Designing a minibinder against a DjlA domain protein

The target is the co-chaperone DjlA N-terminal domain-containing protein from Sandaracinus amylolyticus.

Target sequence: MLDDRLTADERRALLFLMTSVALADGKLSDSEVRFVQRLALPVGIEVGELLAMVDEAHEGELCARLARPVAARIAVLELLRLAHVDDVYTHVEEAAIHELATRLGVDLARVEKLESWVRREWQLLSEGRRLVDEG

Starting binder: SMKEKMEELTKEAVKIIERYEDVFDKPEDQVQFIINFVKRFAGEPLTEEDMELLRKMAIEAAEEYEKKRKARNQ

Co-folded model of the target and the binder:
């Protein structure tokens, strides 16, 4: 679930940004679609609508809705989680996230710290899953 | 040509719709997604003539997809 410190408008804006990142290279992985779907369903937003309307929601306006420093940092964190969901982080996705982080006012040093944390989080989740699955 | 590019991108967009059929359950979302996908990846701005052709292509492609989907589910 998205951080409960986000308002409804901030959550919607973030879901559109996630969809834009997922489409950055013209390919849409199942892991990315399901990641966005899992975050969108509890707030009543359909992924089909996000995909259909992603270019109608201007990135500048979406970033402006996330201008609160905490919201902007949560957004970068979730964008990084999306990009790492299938253990493949493309140069196109990296470029898109770095550009969005700049627009959101989150400096590169913080982006790098958040990315490092996401990689460790994913490693811990994978380890936990393995311990459950192993015999 | 731009027409050939739009045809190729339309086919790519339909492949995405087919892969995520459960997500694309509304025909209007299918048409809008095809249009926006082609515009996003065309590599250059589309002329008004290109846009008119694209809208027609997107409607036809979504209709053909829906016919195939409905036939598959009968």
């Amino acid at each position: 679930m998205l951080d409960d410190r986000l308002t409804a408008d901030e959550r919607r804006a973030l879901l559109f940004l996630m969809t834009s990142v997922a489409l950055a290279d013209g390919k849409l992985s199942d892991s990315e679609v399901r990641f966005v779907q899992r975050l969108a369903l509890p707030v009543g937003i359909e992924v089909g609508e996000l995909l259909a309307m992603v270019d109608e929601a201007h990135e500048g306006e979406l970033c402006a809705r996330l201008a609160r420093p905490v919201a902007a940092r949560i957004a970068v964190l979730e964008l990084l989680r999306l990009a790492h969901v299938d253990d493949v982080y493309t140069h196109v996705e990296e470029a898109a996230i770095h550009e969005l982080a700049t627009r959101l006012g989150v400096d590169l040093a913080r982006v790098e710290k958040l990315e490092s944390w996401v990689r460790r989080e994913w490693q811990l989740l994978s380890e936990g899953r393995r311990l459950v699955d192993e015999g | 040509s731009m027409k050939e590019k739009m045809e190729e991108l339309t086919k790519e967009a339909v492949k995405i719709i087919e892969r995520y059929e459960d997500v694309f359950d509304k025909p209007e979302d299918q048409v809008q997604f095809i249009i926006n996908f082609v515009k996003r990846f065309a590599g250059e701005p589309l002329t008004e003539e290109d846009m008119e052709l694209l809208r027609k292509m997107a409607i036809e492609a979504a209709e053909e997809y829906e016919k195939k989907r409905k036939a598959r589910n009968q």

Every structure here is computed, and every binding outcome is inferred from those structures rather than measured.

1. What happens if we make Val23Leu/Phe41Met, in the binder's loop and second helix? Predicted affinity falls sharply. Leu23 still touches target Val47 and adds a backbone hydrogen bond with Gly48, but Met41 meets only target Gly26, where the phenyl ring also covered Asp25. Binder Lys26 loses its salt bridge to target Glu46 as well. A flexible chain may be a poor substitute for a flat ring, though either change could be responsible.

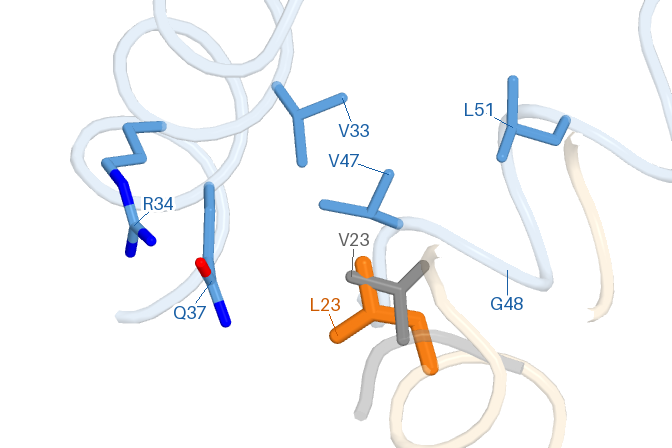
Val23Leu, with the old side chain in gray, the new one in orange, and target residues including Val47, Gly48 and Leu51 in blue. Each close-up shows one of several predicted models, with close polar atoms joined by dashes; only those that persist from model to model count as bonds in the text.

2. How about Arg19Ile/Phe24Val, in the first helix and the loop? This mutant is predicted to bind far more weakly, and in a different pose. Arg19 only grazed target Leu28 and Asp30, whereas Ile19 settles against Val33 and Val36. Phe24 rested on target Leu51, but the smaller Val24 just brushes Leu50. Redistributing the hydrophobic surface may be what shifts the binder.

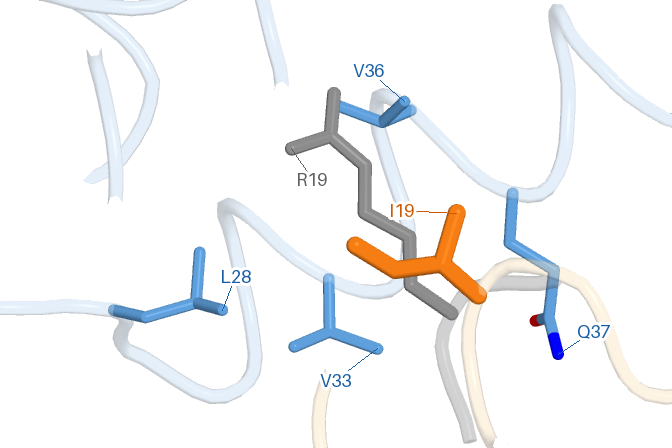
Arg19Ile near target Leu28, Val33 and Val36, with the old binder overlaid on the new pose.

3. What does the loop change Tyr20Leu do alone? It is predicted to diminish binding. Tyr20 lay against target Leu28, Asp30 and Val33 and hydrogen-bonded to the backbone of Leu28, Ser29 and Asp30. Leucine keeps the nonpolar contacts with Leu28 and Val33, but its side chain cannot form hydrogen bonds. New polar contacts from binder Arg19 and Lys26 apparently do not compensate.

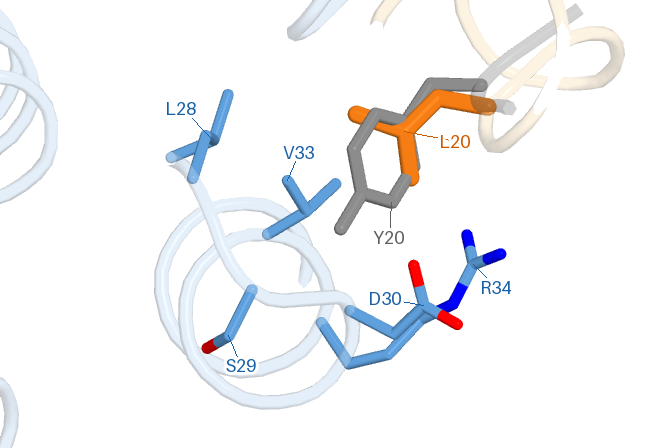
Tyr20Leu beside target Leu28, Ser29, Asp30 and Val33.

4. Suppose we replace an arginine in each of the first two helices, with Arg19Phe/Arg40Leu? Predicted binding is greatly reduced, and the binder cannot be placed reliably. Arg19 was marginal to the interface, but Arg40 formed a salt bridge with target Asp55, which leucine cannot do. That makes position 40 the likelier cause, although the pair does not prove it.

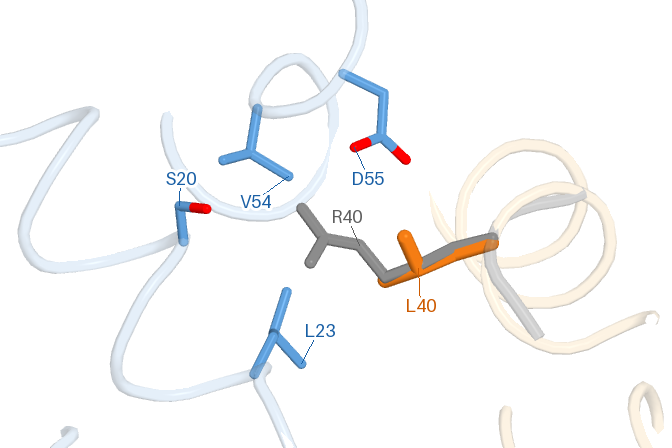
Arg40Leu near target Ser20, Leu23 and Asp55, with the mutant overlaid on the earlier pose.

5. Where does Asp22Tyr/Phe41Lys take us? It is predicted to be strongly deleterious, with no dependable pose. The loop gives up the acid that paired with target Arg34, and the second helix gives up the ring over target Asp25 and Gly26. Either loss could matter.

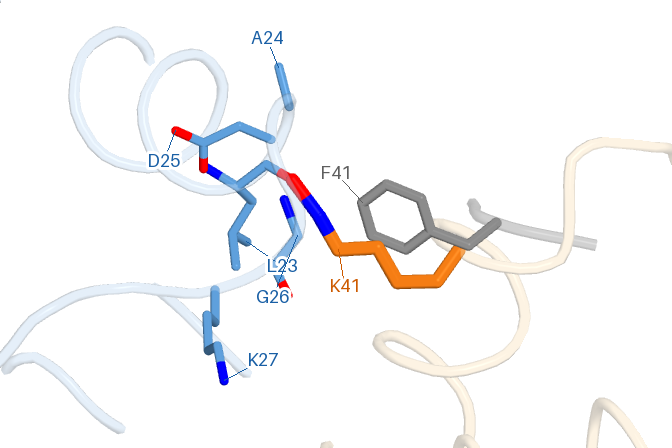
Phe41Lys with target Ala24, Asp25, Gly26 and Lys27.

6. What if the second helix gains acids, through Asn36Asp/Phe41Glu? Predicted affinity drops steeply, and the binding arrangement becomes uncertain. Asn36 hydrogen-bonded to the backbone of target Ala52 and touched Asp55, while Phe41 lay against target Asp25. Both new carboxylates would therefore face acidic residues, making repulsion a plausible explanation.

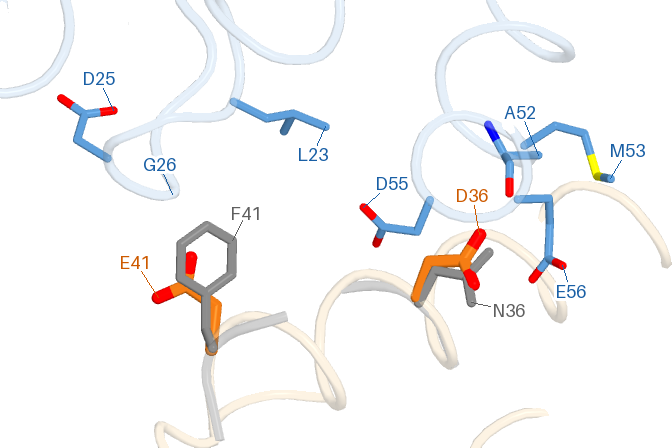
Asn36Asp/Phe41Glu overlaid on the earlier pose, near target Asp25, Ala52, Asp55 and Glu56.

7. How does Arg19Glu/Lys26Ile, in the first helix and the loop, fare? Predicted binding is reduced. Lys26 had a salt bridge to target Glu46, and Arg19 skimmed target Leu28 and Asp30. Neither replacement engages the target consistently. Binder Asp25 and Asp29 no longer sit close to target Glu46, but that relief seems too little to offset losing positive charge opposite an acidic surface.

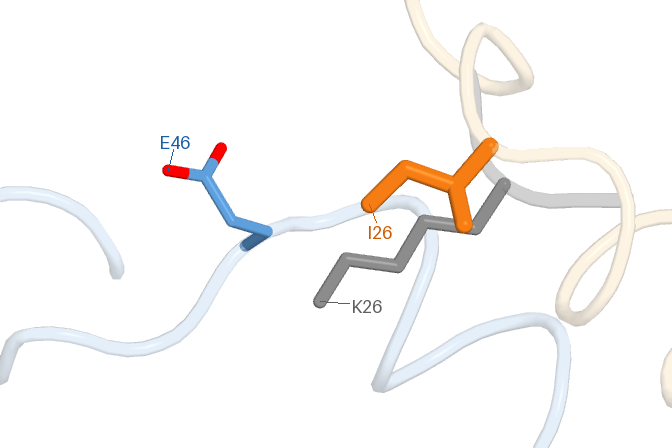
Lys26Ile and target Glu46.

8. And a positive charge in the loop, with Tyr20Lys? The mutant is predicted to bind much more weakly. Lysine might in principle pair with target Asp30, but no trustworthy pose emerges to show new contacts. It probably cannot reproduce the way tyrosine's ring fits against target Leu28 and Val33 while bonding to the nearby backbone.

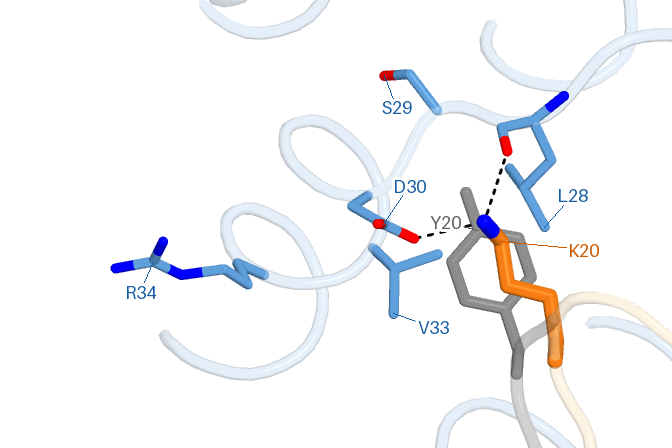
Tyr20Lys among target Leu28, Asp30, Val33 and Arg34.

9. What comes of Arg40His, in the second helix? It is predicted to diminish binding severely. His40 still touches target Asp55, but a hydrogen bond replaces the salt bridge. Histidine is shorter and mostly uncharged at neutral pH, so this isolated change suggests that arginine's charge, reach or both are important here.

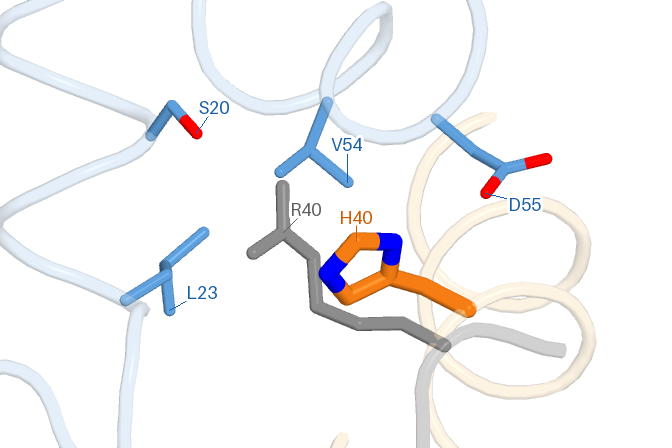
Arg40His with target Ser20, Leu23, Val54 and Asp55.

10. What about the conservative pair Arg40Lys/Phe41Tyr? Predicted affinity falls a long way, leaving no credible pose to inspect. Lysine retains the charge that met target Asp55 but lacks arginine's broad, hydrogen-bonding guanidinium group. Tyrosine adds a hydroxyl to the ring that covered target Asp25 and Gly26. At least one of these small differences seems poorly tolerated.

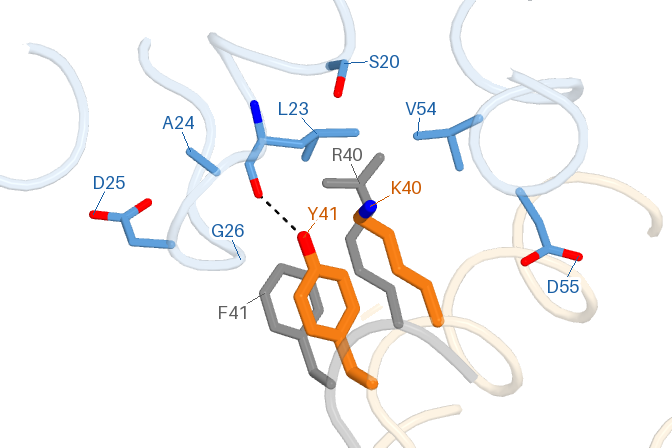
Arg40Lys/Phe41Tyr near target Ser20, Asp25, Gly26 and Asp55.

11. What should we expect from Glu12Gln/Asp29Trp, in the first and second helices? This pair is predicted to boost binding. Asp29 touched target Ala52 but sat near the like charge of Glu46. Trp29 spreads across target Glu46, Gly48, Glu49 and Ala52. Binder Gln32 gains a hydrogen bond to target Glu56 and binder Arg40 reaches target Ser20, although binder Lys26 loses its salt bridge. Position 12 stays off the interface, so trading repulsion for a broad ring is the likely, though unisolated, explanation. Both changes carry forward, and this mutant replaces the starting binder as the best design so far.

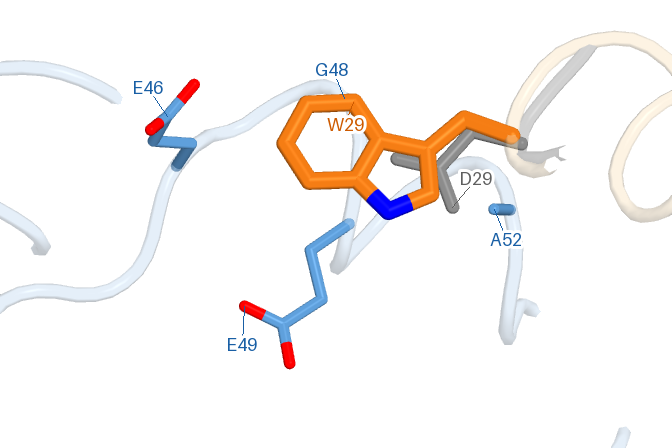
Asp29Trp beside target Glu46, Gly48, Glu49 and Ala52.

12. Does enlarging a loop residue with Val23Phe make a difference? Predicted binding is essentially unchanged, so valine stays. Phe23 keeps the contact with target Val47 and extends to Val33 and Gln37. Touching more of the target need not bring an advantage, and the contacts do not reveal why it brings none here.

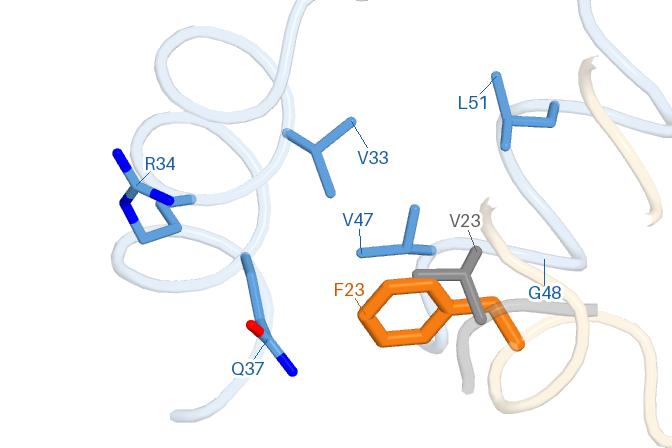
Val23Phe with target Val33, Gln37 and Val47.

13. How does the design respond to Asp25Tyr/Tyr65Phe, in the loop and third helix? Predicted affinity rises. Binder Asp25 held a negative charge near target Glu46, whereas Tyr25 leans against that glutamate and hydrogen-bonds to it. Turning a repulsion into an attraction plausibly explains the gain. Position 65 has no lasting contact with the target, though an indirect contribution remains possible. Both changes join the best design so far.

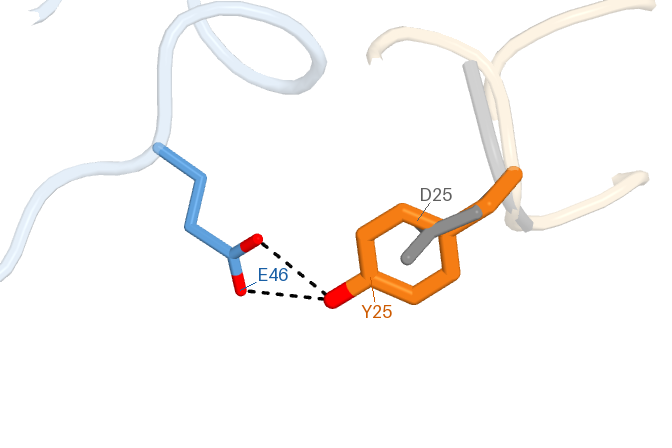
Asp25Tyr and target Glu46.

14. What if we shrink a first-helix residue and enlarge a loop residue, with Ile16Val/Phe24Trp? The combination is predicted to be highly deleterious. Ile16 lightly touched target Gly26 and Leu28, and Val16 brushes only Leu28. Trp24 meets target Leu51 as phenylalanine did, while binder Gln32 loses its hydrogen bond to target Glu56. These modest differences do not readily explain so large an effect.

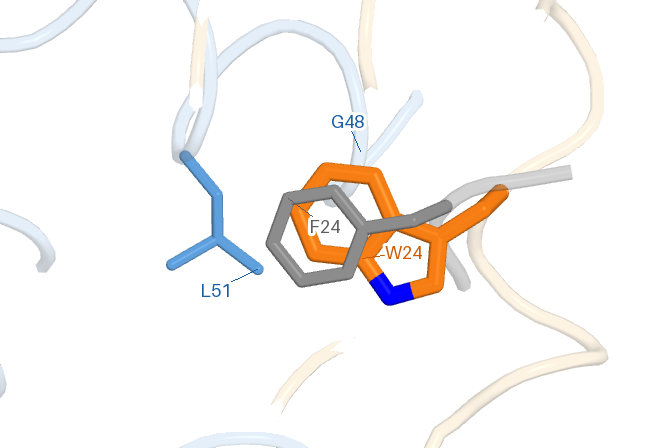
Phe24Trp near target Gly48 and Leu51.

15. What does a larger ring in the second helix, Phe37Trp, bring? Predicted binding is reduced. Trp37 keeps the contact with target Gly26 and adds Leu23, but binder Arg40 loses its hydrogen bonds to the side chain and backbone of target Ser20. The extra bulk may disturb the arginine, which lies one helical turn away.

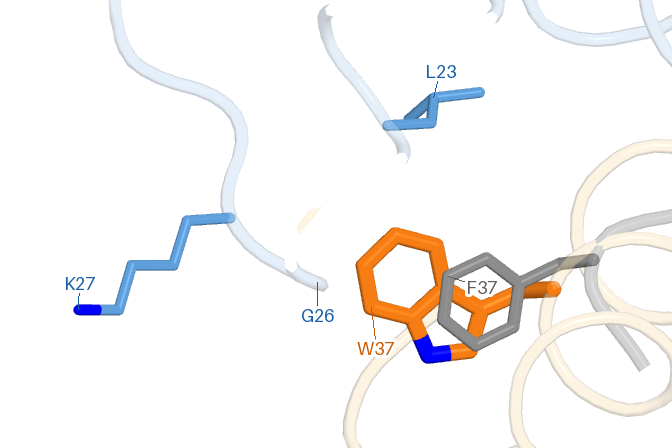
Phe37Trp with target Leu23, Gly26 and Lys27.

16. Back in the loop, what is the effect of Tyr20His? The mutant is predicted to bind more tightly and becomes the best design so far. His20 still lies against target Leu28, Asp30 and Val33, keeping the hydrogen bond to the backbone of Leu28 but not that of Asp30. Binder Arg19 gains a salt bridge to target Asp30, and binder Phe33 and Asn36 gain contacts with target Ala52 and Glu56, respectively, while binder Phe41 leaves target Ala24. Unlike leucine or lysine, histidine preserves a polar ring, and being smaller than tyrosine may let its neighbors settle closer.

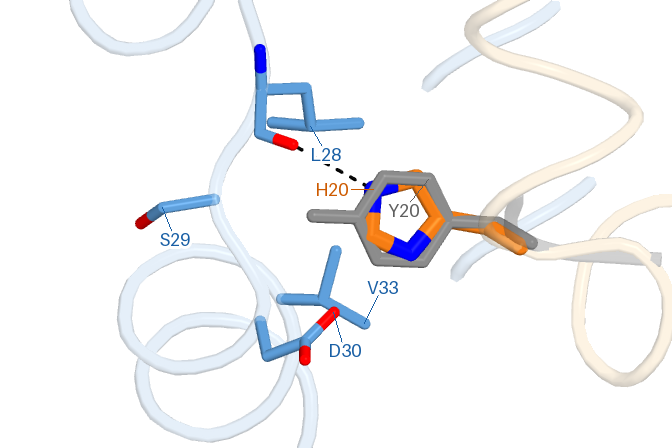
Tyr20His beside target Leu28, Ser29, Asp30 and Val33.

17. Suppose tyrosine returns to the loop and also enters the second helix, as His20Tyr/Asn36Tyr? Predicted affinity falls sharply. Tyr20 hydrogen-bonds more extensively around target Asp30, but Tyr36 rests on target Val54 and Asp55, giving up asparagine's hydrogen bonds to Glu56 and the Ala52 backbone. Binder Ile16, Gln32 and Phe33 also lose contacts. The drop exceeds the earlier gain from histidine, suggesting that Asn36Tyr carries a cost of its own.

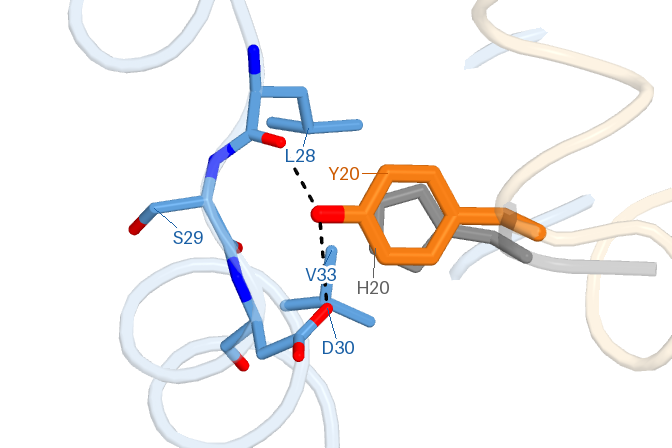
His20Tyr with target Leu28, Ser29, Asp30 and Val33.

18. How do the second-helix changes Trp29Thr/Phe41Arg play out? They are predicted to diminish binding greatly. Thr29 touches target Gly48 and hydrogen-bonds to Glu49, but no longer covers Glu46 or Ala52. Arg41 leaves target Asp25 and Gly26 to bond with the Leu23 backbone and pair with Asp55, while binder Arg40 loses its hold on target Ser20. The new polar contacts apparently cannot replace what the rings and the earlier arginine placement supplied.

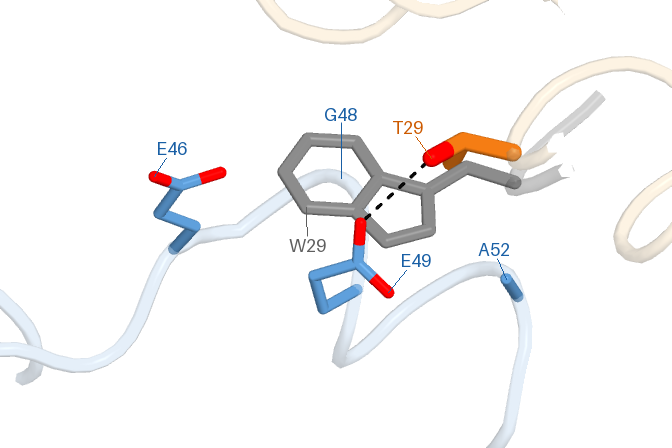
Trp29Thr near target Glu46, Gly48, Glu49 and Ala52.

19. What follows from Thr10Val/Ile17Met, both in the first helix? The pair is predicted to be about neutral and is not kept. Neither position engages the target consistently, before or after. Binder Phe33 loses its contact with target Ala52, with little apparent consequence.

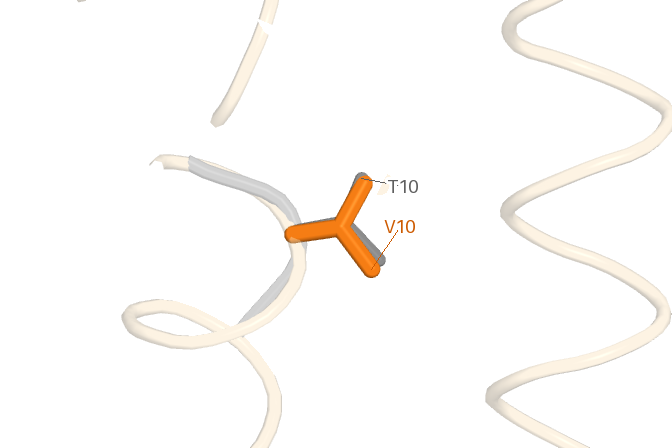
Thr10Val, with no target residue close enough to be drawn.

The best design overall is mutant 16, which carries Glu12Gln/Tyr20His/Asp25Tyr/Asp29Trp/Tyr65Phe. Its interface is modelled with confidence, and it is predicted to bind far more tightly than the starting binder.

Final binder: SMKEKMEELTKQAVKIIERHEDVFYKPEWQVQFIINFVKRFAGEPLTEEDMELLRKMAIEAAEEFEKKRKARNQ

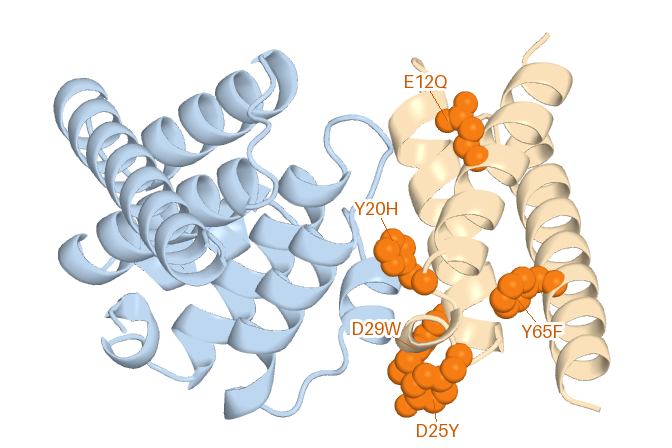
The whole final complex, with the target in pale blue, the binder in pale orange, and side chains that differ from the start as orange spheres.

So what does this target want from a binder? Facing target Glu46 through Ala52, the predictions favor uncharged aromatic side chains over acids: tyrosine at binder position 25 and tryptophan at 29, though each arrived with a second change. Against target Leu28, Asp30 and Val33, they favor a hydrogen-bonding ring at binder position 20, with histidine ahead of tyrosine, supported by Arg19. At binder position 40 they favor arginine, which pairs with target Asp55 and reaches Ser20 and Leu23. The amides of binder Gln32 and Asn36 supply hydrogen bonds around target Ala52 and Glu56.

The modelled interface is completed by the binder's Ile16, Val23 and phenylalanines 24, 33, 37 and 41. Position 23 tolerates a ring, but every mutant that replaces Phe24, Phe37 or Phe41 is predicted to bind more weakly, with only Phe37 tested alone. The predictions argue against placing acids opposite the target's acidic patches, removing the ring at binder position 20, replacing Arg40, or adding bulk that costs existing hydrogen bonds.